# Designing a nanobody against signal peptidase I

The target is signal peptidase I from Micromonosporaceae.

Target sequence: MTWWLLPSAIALSIGGLAVWLRRTYLVITVDGPSMSPALVPGDRVVVRRGAQRIGKGSIVVVSRPDPDRGWKDRARLTGTVGSRRWFIKRVAALPGETVTTAAVPVVVPERHVYLLGDYARSADSRQFGPCPTDQILGKVVYRYTRRGSPRHDAHRP

Starting nanobody, numbered sequentially along the chain like the target: QVQLQESGGGLVQAGGSLRLSCAASGSGSRIGRVGWYRQAPGKLRELVAAINFQDYTNYADSVKGRFTISRDNAKNTVYLQMNSLKAEDTAVYYCNAYVVRDDDRHEYWGQGTQVTVSS

Here is the predicted structure of the unmutated complex.
Amino acid sequence: MTWWLLPSAIALSIGGLAVWLRRTYLVITVDGPSMSPALVPGDRVVVRRGAQRIGKGSIVVVSRPDPDRGWKDRARLTGTVGSRRWFIKRVAALPGETVTTAAVPVVVPERHVYLLGDYARSADSRQFGPCPTDQILGKVVYRYTRRGSPRHDAHRP
Amino acid sequence: QVQLQESGGGLVQAGGSLRLSCAASGSGSRIGRVGWYRQAPGKLRELVAAINFQDYTNYADSVKGRFTISRDNAKNTVYLQMNSLKAEDTAVYYCNAYVVRDDDRHEYWGQGTQVTVSS
């Protein structure tokens, strides 16, 4: 009689979950040294899309700033993410906080975060200023190990 | 390779004005954050003024109201307008710039330009 409804409901739920996961999460390959040693080139990270639940210490993926204008007057990010080159940085300061580590003290504005890379020579908010939250693709929620020679070399006897 | 070229220093009477320029040249030479520092003989190098990509500025207390830092992105140049100069402004002035290449920042210093204020 209605016994077919249970398998169909399970299949639709699995399909709905799969679509939700594909829309909410994505995998990005780390491309530069700016987060070394926490993330090294070749590592893969799982990114939860959106700017929700971003706090100090969060690792975020943001649009690459313009060499001339930084993040100034950039269009809001849309769903097209595949071929873009991204910045991956750590949130060092939130709105209302003052950053005094650079020669130019900055109070972080509303809807902005101050970003630093873990690598000493990272290009980040010290050069470009605070990043608008509409330039944040998402938050790194998981990392898995890089493959190849660099993964082989860490303090190997 | 990036080079910073300072210009505009010299001898000036107290109360006078000078305009320092710091121009970056070379491959990948777009100026990000720029600072002007000065060092008088026997003293530590001190920050005078700084400007970043978003045009936020910072000034030493001793120069506020007299000095103005500005940038011209088209010329890849940063200026320090120094007005109402005093004898204590006498020093070698250095341009310090951070230049971004890919994901790295690189720090550069100019060779310095002498500013001498006669009383």
């Amino acid at each position: 009689m209605t016994w077919w409804l249970l398998p169909s409901a399970i299949a639709l739920s699995i399909g709905g979950l799969a679509v939700w996961l594909r829309r909410t999460y994505l995998v990005i390959t780390v491309d530069g040294p700016s987060m070394s040693p926490a993330l090294v080139p070749g590592d893969r990270v799982v990114v939860r899309r959106g700017a929700q639940r971003i706090g100090k210490g969060s690792i975020v993926v943001v649009s690459r700033p313009d060499p001339d204008r930084g993040w100034k007057d950039r269009a809001r990010l849309t769903g097209t993410v595949g071929s873009r080159r991204w910045f991956i940085k750590r949130v060092a300061a939130l709105p209302g906080e003052t950053v005094t580590t650079a020669a130019v003290p900055v109070v972080v504005p509303e809807r902005h975060v101050y970003l630093l890379g873990d690598y000493a020579r990272s290009a980040d908010s010290r050069q470009f200023g605070p990043c608008p939250t509409d330039q944040i693709l998402g938050k790194v929620v998981y990392r898995y190990t890089r493959r190849g020679s660099p993964r082989h070399d860490a303090h190997r006897p | 390779q990036v080079q910073l070229q300072e210009s505009g220093g010299g001898l000036v009477q107290a109360g006078g004005s000078l305009r320092l320029s710091c121009a970056a040249s070379g491959s990948g030479s777009r100026i990000g954050r720029v600072g002007w520092y000065r060092q008088a003989p026997g003293k530590l190098r001190e920050l005078v003024a700084a400007i970043n990509f978003q045009d936020y500025t910072n000034y030493a207390d001793s120069v506020k109201g007299r000095f103005t830092i500005s940038r011209d992105n088209a010329k890849n140049t940063v200026y320090l307008q120094m007005n109402s100069l005093k004898a204590e402004d006498t020093a070698v002035y250095y341009c310090n710039a951070y230049v971004v290449r890919d994901d790295d920042r690189h720090e550069y210093w100019g060779q310095g330009t002498q500013v001498t204020v006669s009383s």

All structures and changes in binding described here come from computer predictions rather than laboratory measurements.

## T57Y/D102T/D103F

The mutant T57Y/D102T/D103F ranks lower than the starting nanobody, which remains the reference. It puts an aromatic ring in CDR2 and replaces two CDR3 aspartates with threonine and phenylalanine. Neither design can be placed on the target with confidence, so there are no reliable contacts to explain the difference.

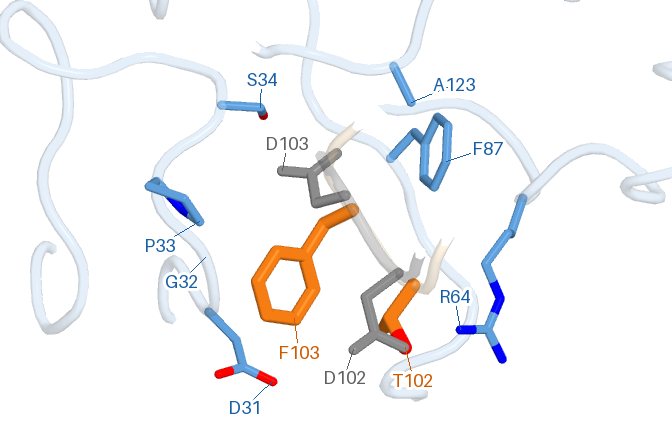
Binder mutations D103F and D102T near target P33, S34, R64 and F87, with old side chains in gray, new ones in orange and target residues in blue. Dashes in these pictures mark polar contacts in a single prediction; the discussion ignores those that don't recur across predictions.

## A50L/D102Y/D103H

A50L/D102Y/D103H underperforms the reference in silico and is dropped. The same two CDR3 aspartates become ring-bearing residues, and a small alanine in CDR2 grows into leucine. The binding mode is still uncertain, and no single mutation can be blamed.

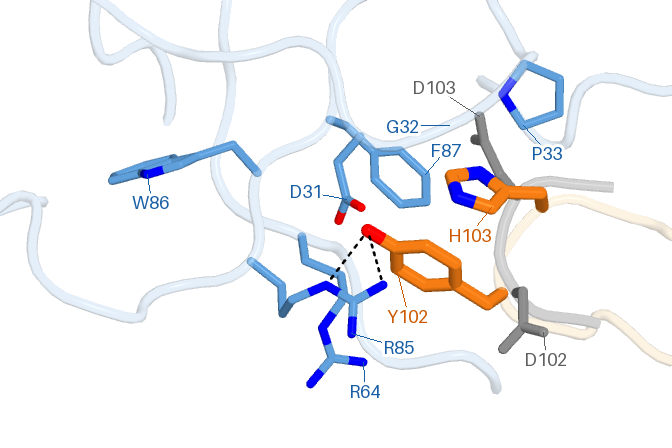
Binder mutations D103H and D102Y near target P33, R64, W86 and F87.

## A50N

On its own, A50N ranks worse than the reference. An amide in place of the CDR2 methyl group adds size and polarity, but without a dependable model of the complex we cannot tell whether either matters. Alanine stays.

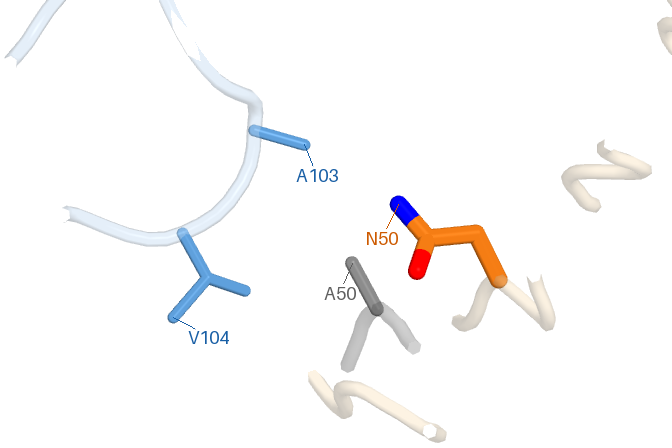
Binder mutation A50N beside target A103 and V104.

## T57A/D103T/D104N

T57A/D103T/D104N is expected to reduce affinity and is set aside. It trims a CDR2 threonine and exchanges two CDR3 acids for neutral polar residues. Removing charge in this way leaves the nanobody's position on the target unresolved.

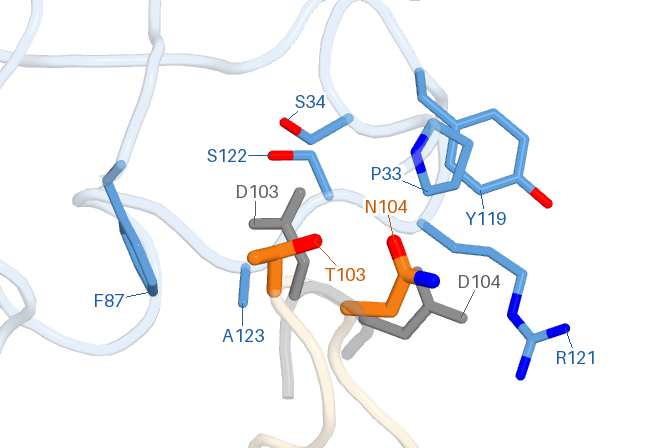
Binder mutations D103T and D104N near target P33, S34, Y119 and R121.

## D104W

With D104W, the modelled interface improves greatly, and the mutant becomes the reference. The nanobody now has a well-defined placement, in which the new CDR3 tryptophan rests against target P33, Y119 and R121.

A proline ring, a tyrosine ring and the hydrocarbon stem of an arginine together offer a surface that a nonpolar side chain can cover. Aspartate is short and costly to strip of water, so it is poorly suited to that job. This mutation comes alone, which suggests that hydrophobic contact at binder position 104 helps anchor the loop.

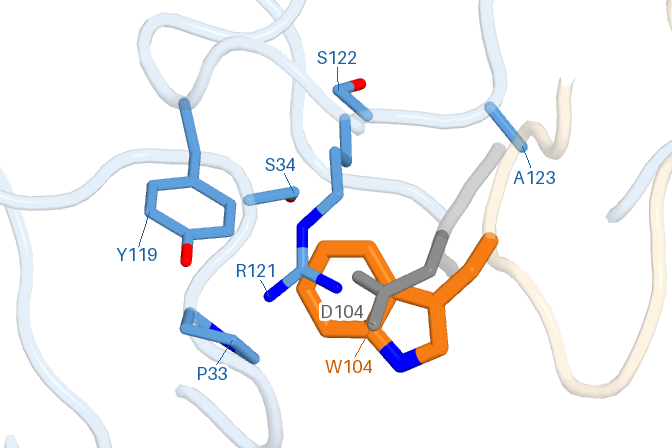
Binder mutation D104W with target P33, Y119 and R121.

## R33S/D102G/W104L

R33S/D102G/W104L outperforms the reference in silico and replaces it. Binder L104 keeps the tryptophan's partners, target P33, Y119 and R121, and adds S34. Binder D102 had no consistent partner, whereas the glycine there forms a backbone hydrogen bond to target R64, perhaps helped by its flexibility. In CDR1, R33 had touched target A102 and hydrogen-bonded to its backbone; the serine only grazes target R126 and Q127.

Contacts also shift elsewhere. Binder A50, F53 and Q54 pick up target A103, P67 and F128, respectively, while binder D103 loses a salt bridge to target R64 and binder R105 leaves target R126. The gain belongs to the three mutations as a group.

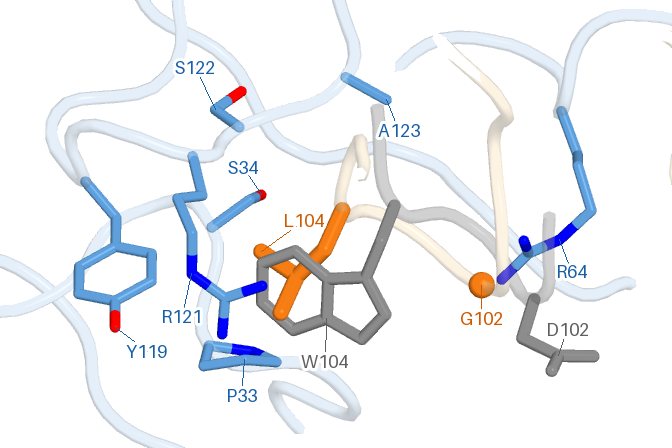
Binder mutations W104L and D102G with target P33, S34, R64, Y119 and R121.

## Q54A

Q54A ranks higher than the reference and is carried forward. The CDR2 glutamine lay against target F128 and G129, while alanine makes only slight contact with these and with target K72. Its neighbours gain, however: binder D55 forms a salt bridge with target K72, and binder Y56 meets target P130. Binder S33 also settles against target Q127, although binder R30 and N58 lose contact with target D68 and V104.

A plausible reading is that a short side chain lets CDR2 sit more comfortably. A residue can touch the target and still hinder better contacts around it.

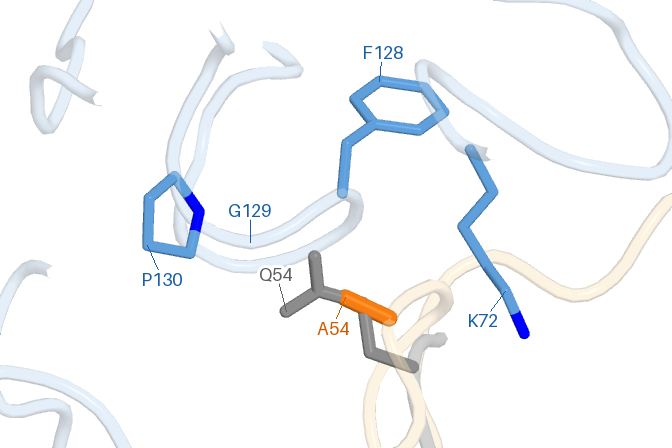
Binder mutation Q54A with target K72, F128, G129 and P130.

## A54M/D103L

A54M/D103L ranks far lower, so the reference is unchanged. Binder D103 fits against target G32, S34 and F87, hydrogen-bonds to both the side chain and backbone of S34, and makes backbone hydrogen bonds with target K89 and A123. Leucine has a similar branched shape but no polar tip, and it retains only the F87 contact and the A123 bond.

Meanwhile, binder M54 reaches target F128, but the salt bridge from binder D55 to target K72 disappears, as does a backbone bond between binder F53 and target Q127. This fits the idea that long side chains at position 54 disturb CDR2. Either mutation, or both, could account for the drop.

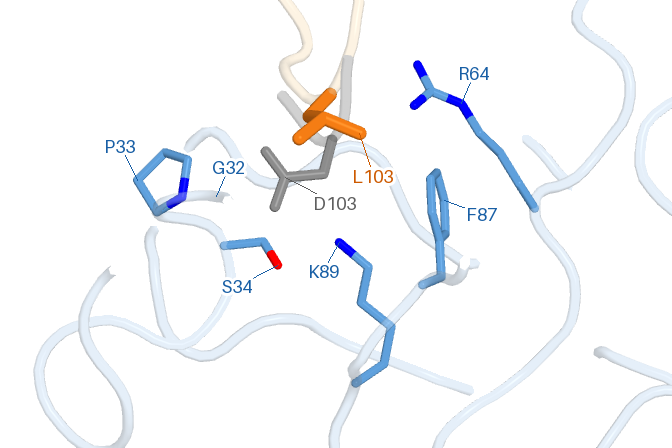
Binder mutation D103L with target G32, S34, F87 and K89.

## L104F

L104F is expected to reduce affinity sharply, and leucine is retained. Like the earlier tryptophan, phenylalanine contacts target P33, Y119 and R121 but misses S34. Binder S33 and Y98 lose their hold on target Q127, and binder V100 comes away from target F128. New contacts, including a salt bridge from binder D103 to target R64, do not compensate.

Shape therefore seems to matter as well as hydrophobicity. An aromatic ring here does much better than the original aspartate, yet branched leucine may let the rest of the loop seat more closely.

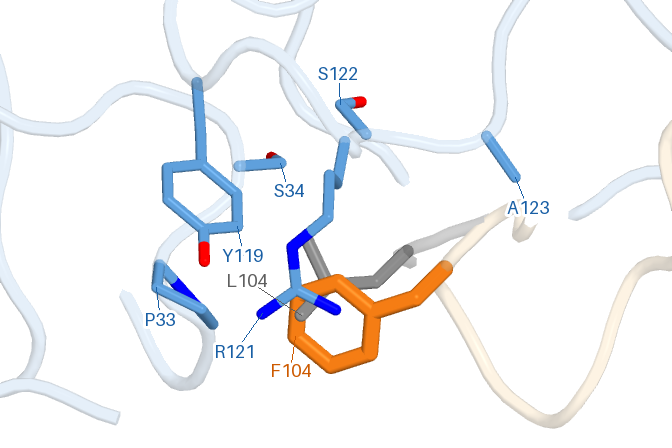
Binder mutation L104F with target P33, S34, Y119 and R121.

## F53Y/Y56A/L104D

Under F53Y/Y56A/L104D, the modelled interface deteriorates, and the mutant is discarded. Binder F53 lay along target P67, D68, R69 and F128. Tyrosine shifts toward target Q127 through P130 and gives up the backbone bond to Q127. Cutting binder Y56 to alanine removes its ring from target V106 and P130, and the restored binder D104 merely brushes target Y119, R121 and A123.

The D55 salt bridge from the binder is lost too. The weak contacts at position 104 agree with a preference for nonpolar side chains, but the three effects cannot be separated.

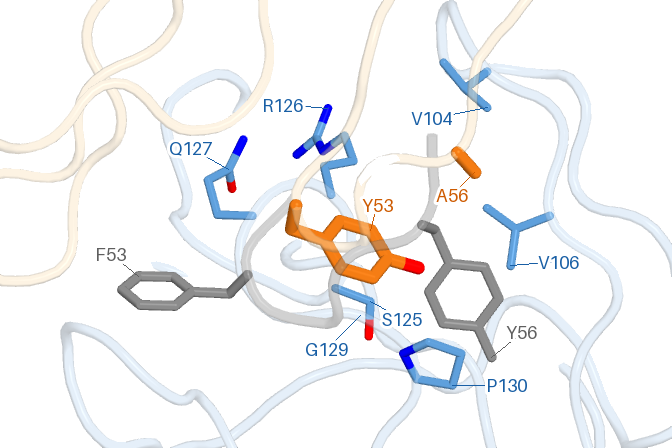
Binder mutations F53Y and Y56A near target V104, V106, Q127, G129 and P130.

## N58D

N58D underperforms the reference in silico and is not kept. The CDR2 asparagine touches target P105 and hydrogen-bonds to the backbone of target A103. Aspartate keeps the proline contact but loses the bond, and binder L104 also slips off target R121.

Unlike an amide, a charged carboxylate cannot donate a hydrogen bond to a backbone carbonyl. The likely cost is a charge left beside a largely nonpolar patch with nothing to pair with.

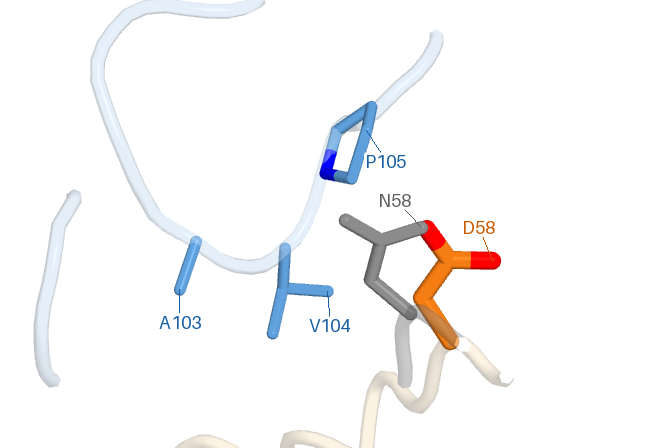
Binder mutation N58D with target A103, V104 and P105.

## F53E/Y56R/Y98H

F53E/Y56R/Y98H ranks much worse and is rejected. The complex can no longer be modelled with confidence. Three binder aromatics change at once: F53, which covered target P67 through R69 and F128; Y56, which covered target V106 and P130; and Y98 in CDR3, which leaned on target Q127.

Charged or more polar replacements probably serve these surfaces less well, and a glutamate could be repelled by target D68. With no trustworthy structure, both ideas remain conjecture.

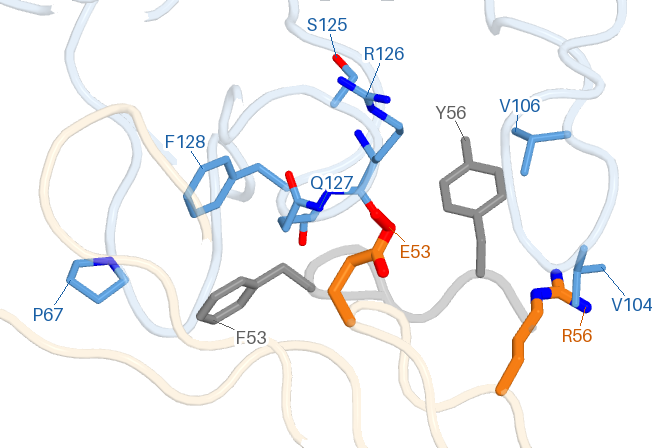
Binder mutations F53E and Y56R near target P67, V106, Q127 and F128.

## A50G

A50G leaves the ranking essentially unchanged, so the reference keeps alanine. The methyl group touched target A103, whereas glycine hardly reaches target V104. Binder S33 gains a hydrogen bond to target Q127 and binder R105 meets target R126, while the binder's D55 salt bridge and its bond from R105 to target S122 go. These changes may roughly cancel, and the methyl group appears dispensable.

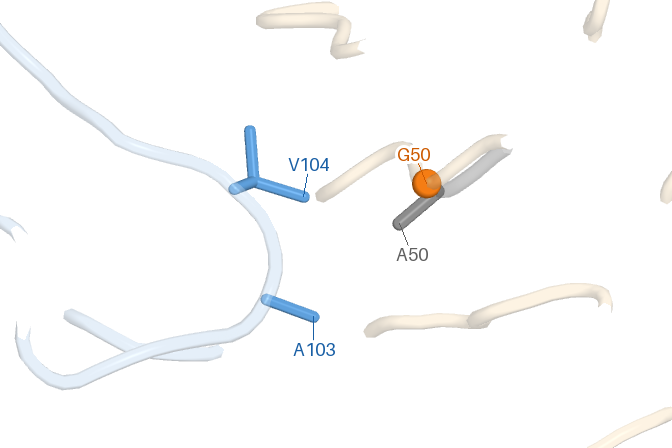
Binder mutation A50G beside target A103 and V104.

## F53K/N58Y

F53K/N58Y is predicted to enhance affinity and becomes the reference. Binder K53 preserves the contacts with target D68 and F128 and the backbone bond to target Q127. It also lies against Q127 and adds a hydrogen bond to the backbone of target P67. Lysine's hydrocarbon stem can plausibly stand in for the ring while its tip donates that bond.

Binder Y58 stays on target P105 without asparagine's bond to target A103. That bond is thus not essential, and a ring may suit the proline better than aspartate did. Elsewhere, binder S33 gains a hydrogen bond to target Q127, and binder R105 trades its bond to target S122 for contact with R126. Neither mutation is tested alone, so they share the credit.

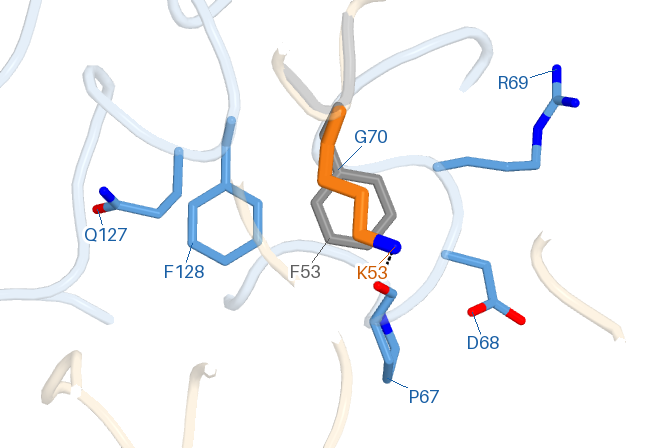
Binder mutation F53K with target P67, D68, Q127 and F128.

## S33D/I51V/D103N

With S33D/I51V/D103N, the modelled interface deteriorates markedly, and the reference stands. Binder D33 loses serine's hydrogen bond and close contact with target Q127. Binder position 51 scarcely touches target V104 as either isoleucine or valine. Binder N103 keeps only its backbone bond to target A123, losing target G32, S34 and F87, and binder K53 loses its backbone bond to target Q127 and its contact with F128.

Asparagine is nearly the same size as aspartate, so the lost S34 bonds point to a need for the carboxylate. The accompanying mutations keep this an inference.

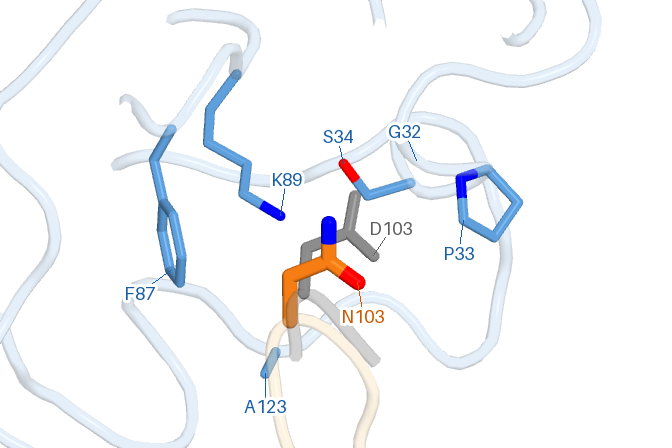
Binder mutation D103N with target G32, S34, F87 and A123.

## The resulting design and the target's preferences

The best design overall carries R33S/F53K/Q54A/N58Y/D102G/D104L. It ranks far higher than the starting nanobody, and its interface is predicted with confidence.

Final sequence: QVQLQESGGGLVQAGGSLRLSCAASGSGSRIGSVGWYRQAPGKLRELVAAINKADYTYYADSVKGRFTISRDNAKNTVYLQMNSLKAEDTAVYYCNAYVVRGDLRHEYWGQGTQVTVSS

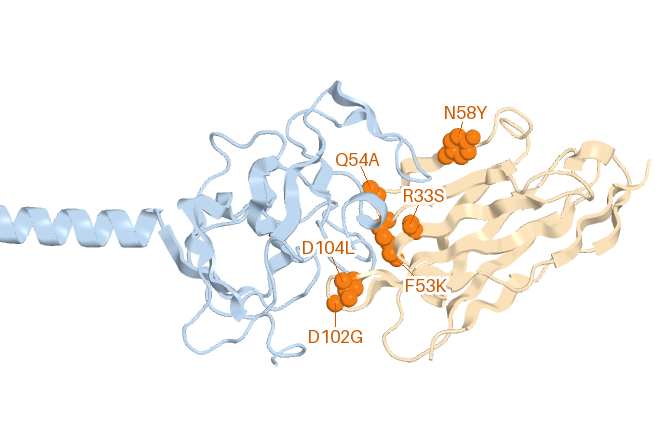
The final complex, with the target in pale blue, the binder in pale orange and side chains that differ from the start as orange spheres.

In CDR3, the predictions favor a hydrophobic residue at binder position 104 against target P33, S34 and Y119, with leucine preferred to phenylalanine. Next to it they favor aspartate at 103, hydrogen-bonded to target S34. Every mutant that replaces this aspartate ranks lower, though each carries other mutations. Binder G102 accompanies a gain, and binder R105 holds the target backbone at A120 and R121.

Target Q127 and F128 form a second centre: binder S33 and Y98 meet Q127, while K53 and V100 meet both. Around it, the favored design has a small residue at binder position 54, an acid at 55 facing target K72, and tyrosines at 56 and 58 over target V106, P130 and P105. Target D68 pairs with binder R30, and its backbone bonds to the framework residues R71 and N73. Binder position 50 accepts alanine or glycine.

The predictions argue against an acid at binder position 58 or 104. With less certainty, they also discourage acids at 33 and 53, long side chains at 54, larger residues at 50, and loss of the ring at 56.